The target is a TonB family protein from Accumulibacter sp.

Target sequence: MYGGAAAREVDAADSRSGAATPGTAISADDLRQYRVDLAIASRRFKRYPVLARERGWEGRVEVAVTVSAWQPRPQLSLFRSSGHAALDQQAVAMLEQASASTALPAGLKGRDFRLLLPVDFMLDDDR

Starting nanobody, numbered sequentially along the chain: QVQLQESGGGLVQPGGSLRLSCSASGSDSIFNIMGWYRQALGKQRELVANISKDGTTYYIDSVKGRFTISRDNAKNMVYLQMNSLKPEDTAVYFCNAVQRPSGLYWFFIEYWGQGTQVTVSS

The predicted pose of the binder on its target:
């Protein structure tokens, strides 16, 4: 079973409660829940690219999820490369698919923000 | 309440220049990234250039060498100097600011201006 380290404990990376929320209108709890929901939904779309497995490539990709009031869907893009394009492309693609099946909480609709989600590719996790 | 206000748009002939300015109010903190996007009629909004608070810049290929982004952190201003303008630069230009709140490394708030029209026509 594998589903990158990103599926673990995204809330553990937040050292502060929702009281540290930026701006008066954005709920930290909604942000954390959405980020967790995306990470969970992404697990079934994760594929270790064949080239990357053959070459022994591993790494962490950071993917940006950009939510904008002027766009109908969240936009996914590479924030930090693993050093390997194949891993980067898979990470973005899996989260694009996850975003299509993950509802944006009502408190985040019409808002403009960006979340970072890490995706880890580790060959020993395949087994 | 953060508000972004653009200015400096207008009509210019090909080869001409314009300088866009964007003023940010309502924030006590320096924005992590400020930048410019544009949207031509019938097209999706696209990034043009951005600049981090430490001065690191990025430009899309079609504007490199012609456009220069700069910012004044003390005044919460960002500028776009647009030289050698072409008809394909015609668009509404939107100011964008991105801010990371204290304590949340995985989250950024984005703010947008209302846009200013740039028209390059012979």
């Amino acid at each position: 079973m594998y589903g990158g380290a990103a599926a673990r404990e995204v809330d553990a990376a937040d050292s502060r409660s929702g009281a540290a929320t930026p701006g008066t209108a954005i709920s930290a709890d909604d942000l954390r829940q959405y980020r967790v929901d995306l990470a969970i939904a992404s697990r079934r779309f994760k594929r270790y690219p064949v080239l990357a497995r053959e070459r022994g490539w591993e790494g962490r990709v950071e993917v940006a999820v950009t939510v904008s009031a002027w766009q109908p869907r969240p936009q996914l893009s590479l924030f930090r490369s693993s050093g390997h394009a194949a891993l980067d492309q898979q990470a973005v693609a899996m989260l694009e698919q996850a975003s299509a099946s993950t509802a944006l909480p009502a408190g985040l609709k019409g808002r403009d923000f960006r979340l970072l989600l890490p995706v880890d590719f580790m060959l020993d996790d395949d087994r | 309440q953060v508000q972004l206000q653009e200015s400096g748009g207008g009509l210019v002939q090909p080869g001409g220049s314009l300088r866009l300015s964007c003023s940010a109010s309502g924030s006590d903190s320096i924005f992590n990234i400020m930048g410019w996007y544009r949207q031509a009629l019938g097209k999706q909004r696209e990034l043009v250039a951005n600049i981090s608070k430490d001065g690191t810049t990025y430009y899309i290929d079609s504007v490199k060498g012609r456009f220069t982004i700069s910012r004044d952190n003390a005044k919460n201003m960002v500028y776009l100097q647009m030289n050698s303008l072409k008809p394909e630069d015609t668009a509404v230009y939107f100011c964008n600011a991105v801010q990371r709140p204290s304590g949340l490394y995985w989250f950024f708030i984005e703010y947008w201006g209302q846009g200013t029209q740039v028209t390059v026509s012979s």

Nothing here is measured: the structures and the effects on binding are all computed predictions.

## Mutant 1: S102V and F108R

In the binder's CDR3 loop, Ser102 has no steady target contact, while Phe108 lies against target Arg114 and Leu116 and forms a backbone hydrogen bond with Arg114. Versus the baseline (the best design so far, here the starting nanobody), this mutant is predicted to be the weaker binder and is dropped.

It has no reliable bound pose. A positive charge beside target Arg114 is a plausible problem, though the replacements cannot be judged separately.

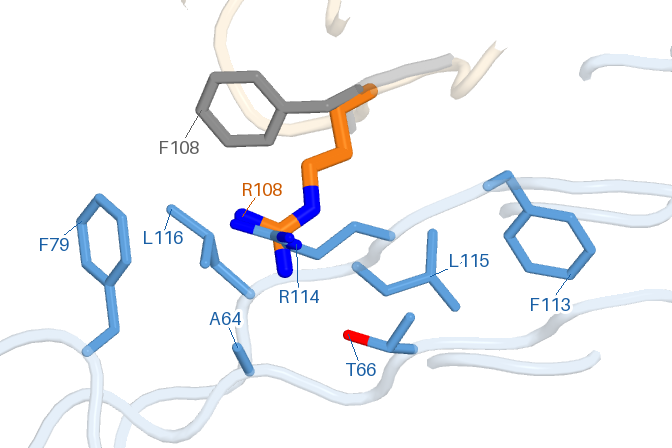
F108R laid onto the earlier pose, with the old side chain gray, the new one orange, and target residues including Arg114 and Leu116 blue. Only one of the repeated predictions is pictured each time, with dashes for its possible hydrogen bonds; some don't hold up in repeat predictions, and the text doesn't count them.

## Mutant 2: L104N and E110A

Binder Leu104 only grazes target Asp14. Binder Glu110 rests against target Asp112 and Phe113, bonds to the Asp112 backbone and forms a salt bridge with Arg114. The computed outcome is negative for binding, so the baseline stays.

The mutant cannot be placed with confidence. Asparagine is more polar than leucine and alanine much shorter than glutamate, so either could cost useful packing.

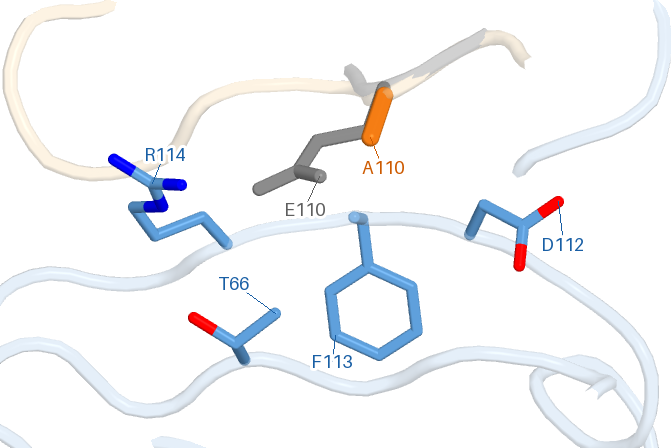
E110A laid onto the earlier pose, near target Asp112, Phe113 and Arg114.

## Mutant 3: Y105V and W106D

Binder Tyr105 brushes target Arg35 and Leu116. Its neighbour Trp106 sits against target Leu31, Arg32, Arg35 and Leu115, with a backbone hydrogen bond to Leu116. Modelling suggests that the binder roughly retains its affinity, and the pair is not adopted.

Aspartate might offset the lost ring by attracting the target's arginines, but the pose is too uncertain to show this.

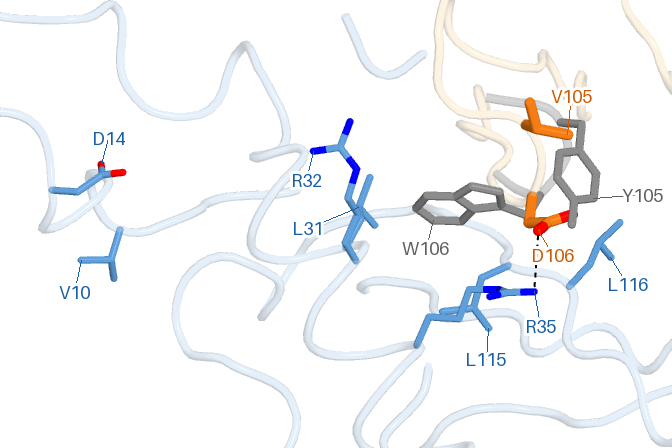
W106D and Y105V with target Leu31, Arg32, Arg35, Leu115 and Leu116.

## Mutant 4: F107Y and I109F

Binder Phe107 meets a hydrophobic patch of target Ile26, Leu31, Phe113 and Leu115, and binder Ile109 touches target Pro22. In silico, these replacements should lower affinity, and neither is kept.

No dependable pose emerges. The tyrosine hydroxyl may be costly to bury in that patch, or the ring at 109 may fit poorly.

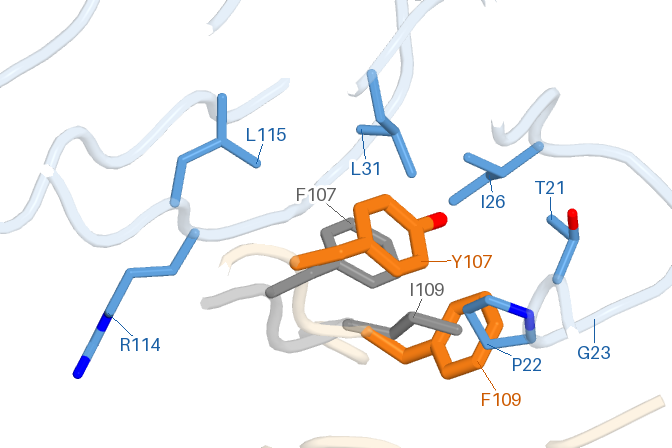
F107Y and I109F laid onto the earlier pose, near target Pro22, Ile26, Leu31 and Leu115.

## Mutant 5: G103R and F108W

Binder Gly103 has no regular partner, while Phe108 covers target Arg114 and Leu116. According to the prediction, this mutant binds worse than the baseline and is discarded.

Without a trustworthy pose, the cause is a guess. Tryptophan may be too bulky, or the added positive charge may suit this arginine-rich site badly.

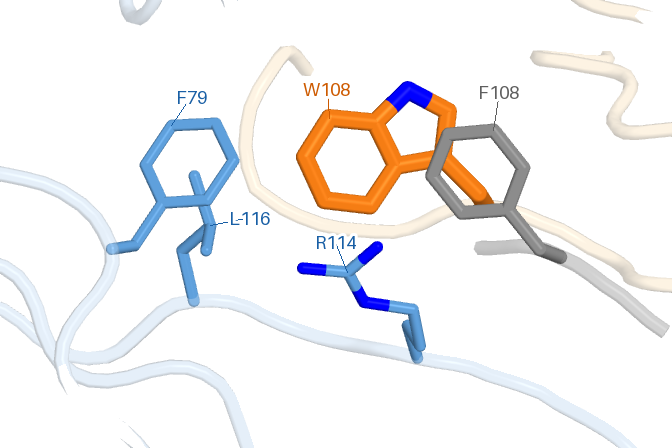
F108W with target Phe79, Arg114 and Leu116.

## Mutant 6: W106L and I109D

Binder Trp106 spans the target's helix (Leu31, Arg32, Arg35) and strand (Leu115), and binder Ile109 leans on target Pro22. Against the baseline, the mutant is expected to be the weaker binder, so the starting design stands.

Its placement is again uncertain. Both replacements remove nonpolar surface, which may contribute.

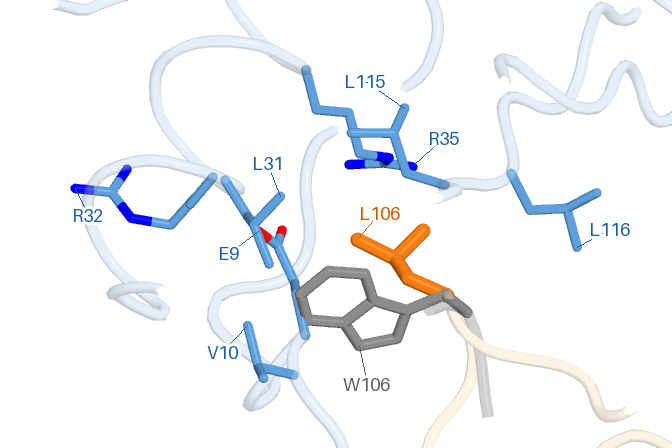
W106L with target Leu31, Arg32, Arg35 and Leu115.

## Mutant 7: G103D and E110L

Binder Gly103 makes no lasting contact, whereas Glu110 touches target Asp112 and Phe113 and pairs its charge with Arg114. The computed result is strongly positive for binding, and this mutant becomes the baseline.

In a shifted pose, binder Leu110 keeps the backbone bond to target Asp112 and lies against Asp112, Phe113 and Arg114. Binder Trp106 adds packing with target Leu116. Since binder Asp103 finds no steady partner, the likeliest reading is that nonpolar packing at 110 outweighs the salt bridge, although E110L is not tested alone.

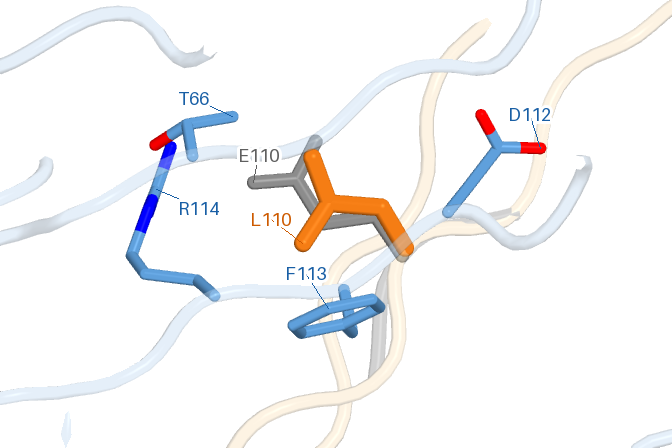
E110L with the old binder laid onto the new pose, near target Asp112, Phe113 and Arg114.

## Mutant 8: N32K and F107M

Binder Asn32, in CDR1, has no consistent contact, while Phe107 sits on target Ile26, Leu31, Phe113 and Leu115. Modelling suggests that affinity stays about the same, and the baseline is unchanged.

The binder moves, leaving Met107 on target Ala28 and Leu31, and binder Leu110 comes off target Arg114. An aromatic ring at 107 appears to be dispensable.

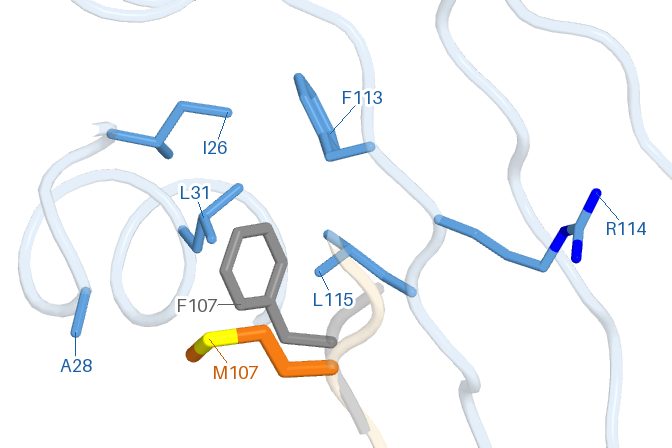
F107M with target Ile26, Ala28, Leu31, Phe113 and Leu115.

## Mutant 9: I30Y and Y111A

Neither binder Ile30 in CDR1 nor Tyr111 in CDR3 steadily touches the target. In silico, the pair should reduce affinity, so it is left behind.

The new residues make no steady contact either, but the pose shifts and binder Leu110 loses its packing with target Arg114. The effect may be indirect, perhaps through loop shape.

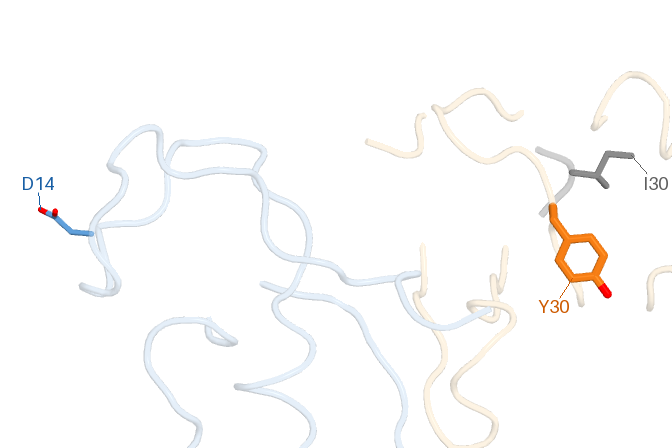
I30Y with target Asp14.

## Mutant 10: L104F and F107L

Binder Leu104 now just skims target Arg32, and binder Phe107 occupies the hydrophobic patch around target Leu31. The prediction has this mutant binding better than the baseline, and both replacements are carried forward.

As the pose adjusts, binder Phe104 settles on target Ala28 and Arg32, while binder Leu107 keeps only target Leu31. Binder Phe108 picks up target Phe79, and binder Trp106 gives up its packing with target Leu116. A ring at 104 probably covers the helix better, and the smaller residue at 107 may let the loop reseat.

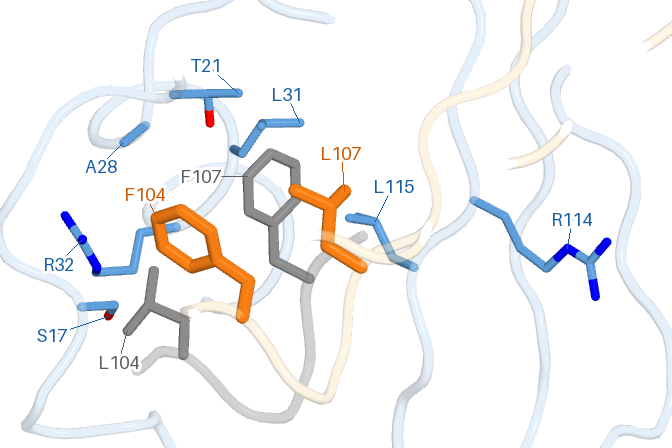
F107L and L104F with target Thr21, Ala28, Leu31 and Arg32.

## Mutant 11: D103G and W106Y

Binder Asp103 has no stable partner, while Trp106 reaches target Leu31, Arg32, Arg35 and Leu115. Compared with the baseline, the mutant is predicted to be the weaker binder and is dropped.

In the altered pose, binder Tyr106 holds target Arg35 and Leu115 and the backbone bond to Leu116, but loses Leu31 and Arg32. The smaller ring seems to cover too little of the helix, though D103G could also contribute.

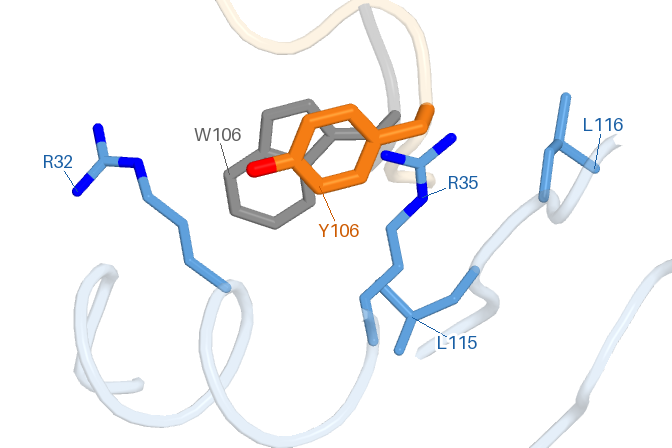
W106Y with the old binder laid onto the new pose, near target Arg32, Arg35, Leu115 and Leu116.

## Mutant 12: F108Y and I109E

Binder Phe108 contacts target Phe79, Arg114 and Leu116, and binder Ile109 lightly brushes target Ile26, Asp112 and Phe113. The computed effect on binding is negative, and the baseline holds.

Binder Tyr108 keeps the same partners, but Glu109 has no steady contact, the pose moves, and Leu110 loses its backbone bond to target Asp112. Repulsion between the new glutamate and that aspartate may disturb the backbone pairing.

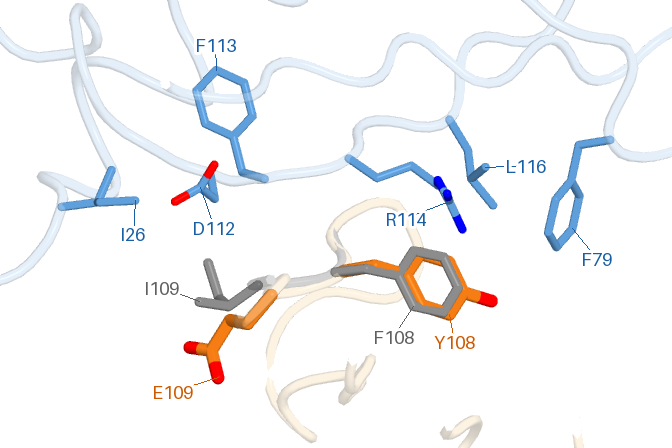
F108Y and I109E with target Ile26, Phe79, Asp112, Arg114 and Leu116.

## Mutant 13: Y58K and D103G

Binder Tyr58, in CDR2, and Asp103 both lack steady target contacts. Modelling suggests that the binder gains affinity, making this the new baseline, with the original glycine back at 103.

Neither new residue engages the target consistently, so the contacts do not explain the gain. Because D103G also appears here, W106Y looks the likelier cause of the loss in mutant 11.

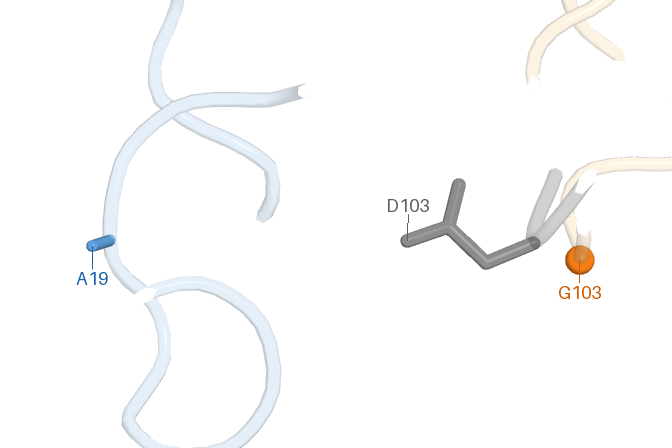
D103G with target Ala19.

## Mutant 14: F108W and I109Y

Binder Phe108 rests on target Phe79, Arg114 and Leu116, and binder Ile109 now lies against target Thr24. In silico, these replacements should weaken binding, and they are not kept.

Binder Trp108 retains those partners without adding any, while Tyr109 moves to target Ile26 in a shifted pose. The extra bulk may push the loop out of its preferred position.

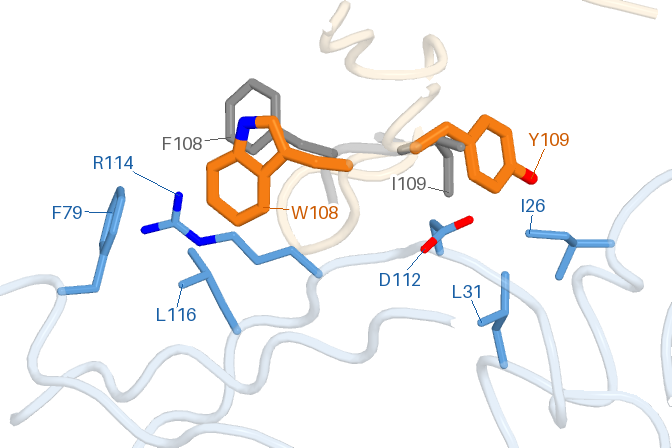
F108W and I109Y with the old binder laid onto the new pose, near target Ile26, Phe79, Arg114 and Leu116.

## Mutant 15: I109V and Y111V

Binder Ile109 contacts target Thr24, and binder Tyr111 grazes target Gly23 and Thr24. According to the prediction, the mutant binds worse than the baseline and is set aside.

The pose changes, with binder Val109 still on target Thr24 and binder Val111 making no steady contact. Together with mutant 9, this hints that the tyrosine supports the loop's shape, though neither mutant isolates it.

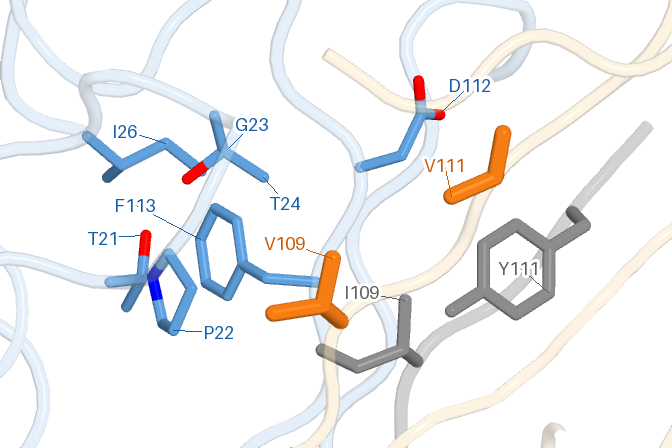
I109V and Y111V with target Gly23, Thr24 and Ile26.

## Mutant 16: F108I and I109Y

Binder Phe108 lies across target Phe79, Arg114 and Leu116, with binder Ile109 against target Thr24. Versus the baseline, this mutant is predicted to be a far weaker binder and is rejected.

The binder shifts: Ile108 no longer reaches target Phe79, Tyr109 only skims target Ile26, and Leu110 loses its backbone bond to target Asp112. Mutant 14 shares I109Y and suffers less, which points to the value of an aromatic ring at 108.

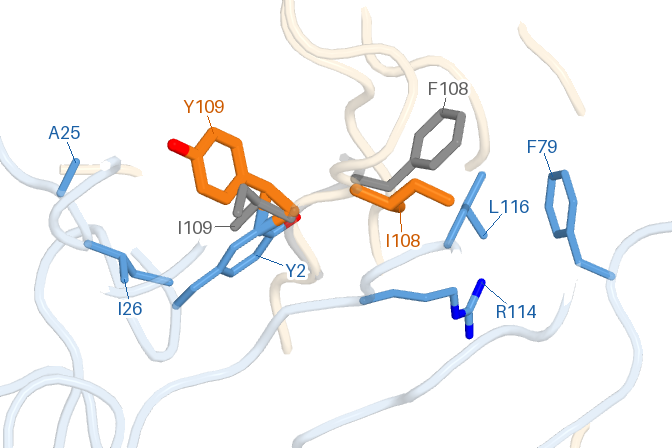
F108I and I109Y with the old binder laid onto the new pose, near target Ile26, Phe79, Arg114 and Leu116.

## What the predictions favor

The best design is mutant 13, which differs from the start by Y58K, L104F, F107L and E110L. It is predicted to bind far better than the starting nanobody, with a confidently modelled interface.

Final sequence: QVQLQESGGGLVQPGGSLRLSCSASGSDSIFNIMGWYRQALGKQRELVANISKDGTTKYIDSVKGRFTISRDNAKNMVYLQMNSLKPEDTAVYFCNAVQRPSGFYWLFILYWGQGTQVTVSS

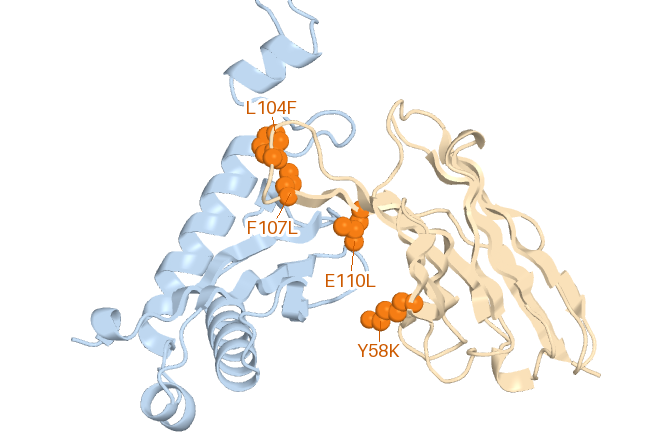
The final complex, with the target pale blue, the binder pale orange and the side chains that differ from the start as orange spheres.

The predictions favor a CDR3 that runs along the target's strand, with binder positions 106, 108 and 110 making backbone hydrogen bonds to target Leu116, Arg114 and Asp112, respectively. The binder's framework adds Arg45 and Trp112 against target Trp70.

The preferred binder side chains are largely hydrophobic, even beside the target's arginines. Facing the helix, they are phenylalanine at 104, tryptophan at 106 and a nonpolar residue such as leucine at 107. Further along, they are phenylalanine at 108, isoleucine at 109 and leucine at 110, with Tyr111 left in place.

The predictions argue against losing the ring at 108, placing an acid or a bulky aromatic at 109, and shrinking Trp106 to leucine or tyrosine. Every mutant carries a pair of replacements, so these preferences for single positions remain inferences.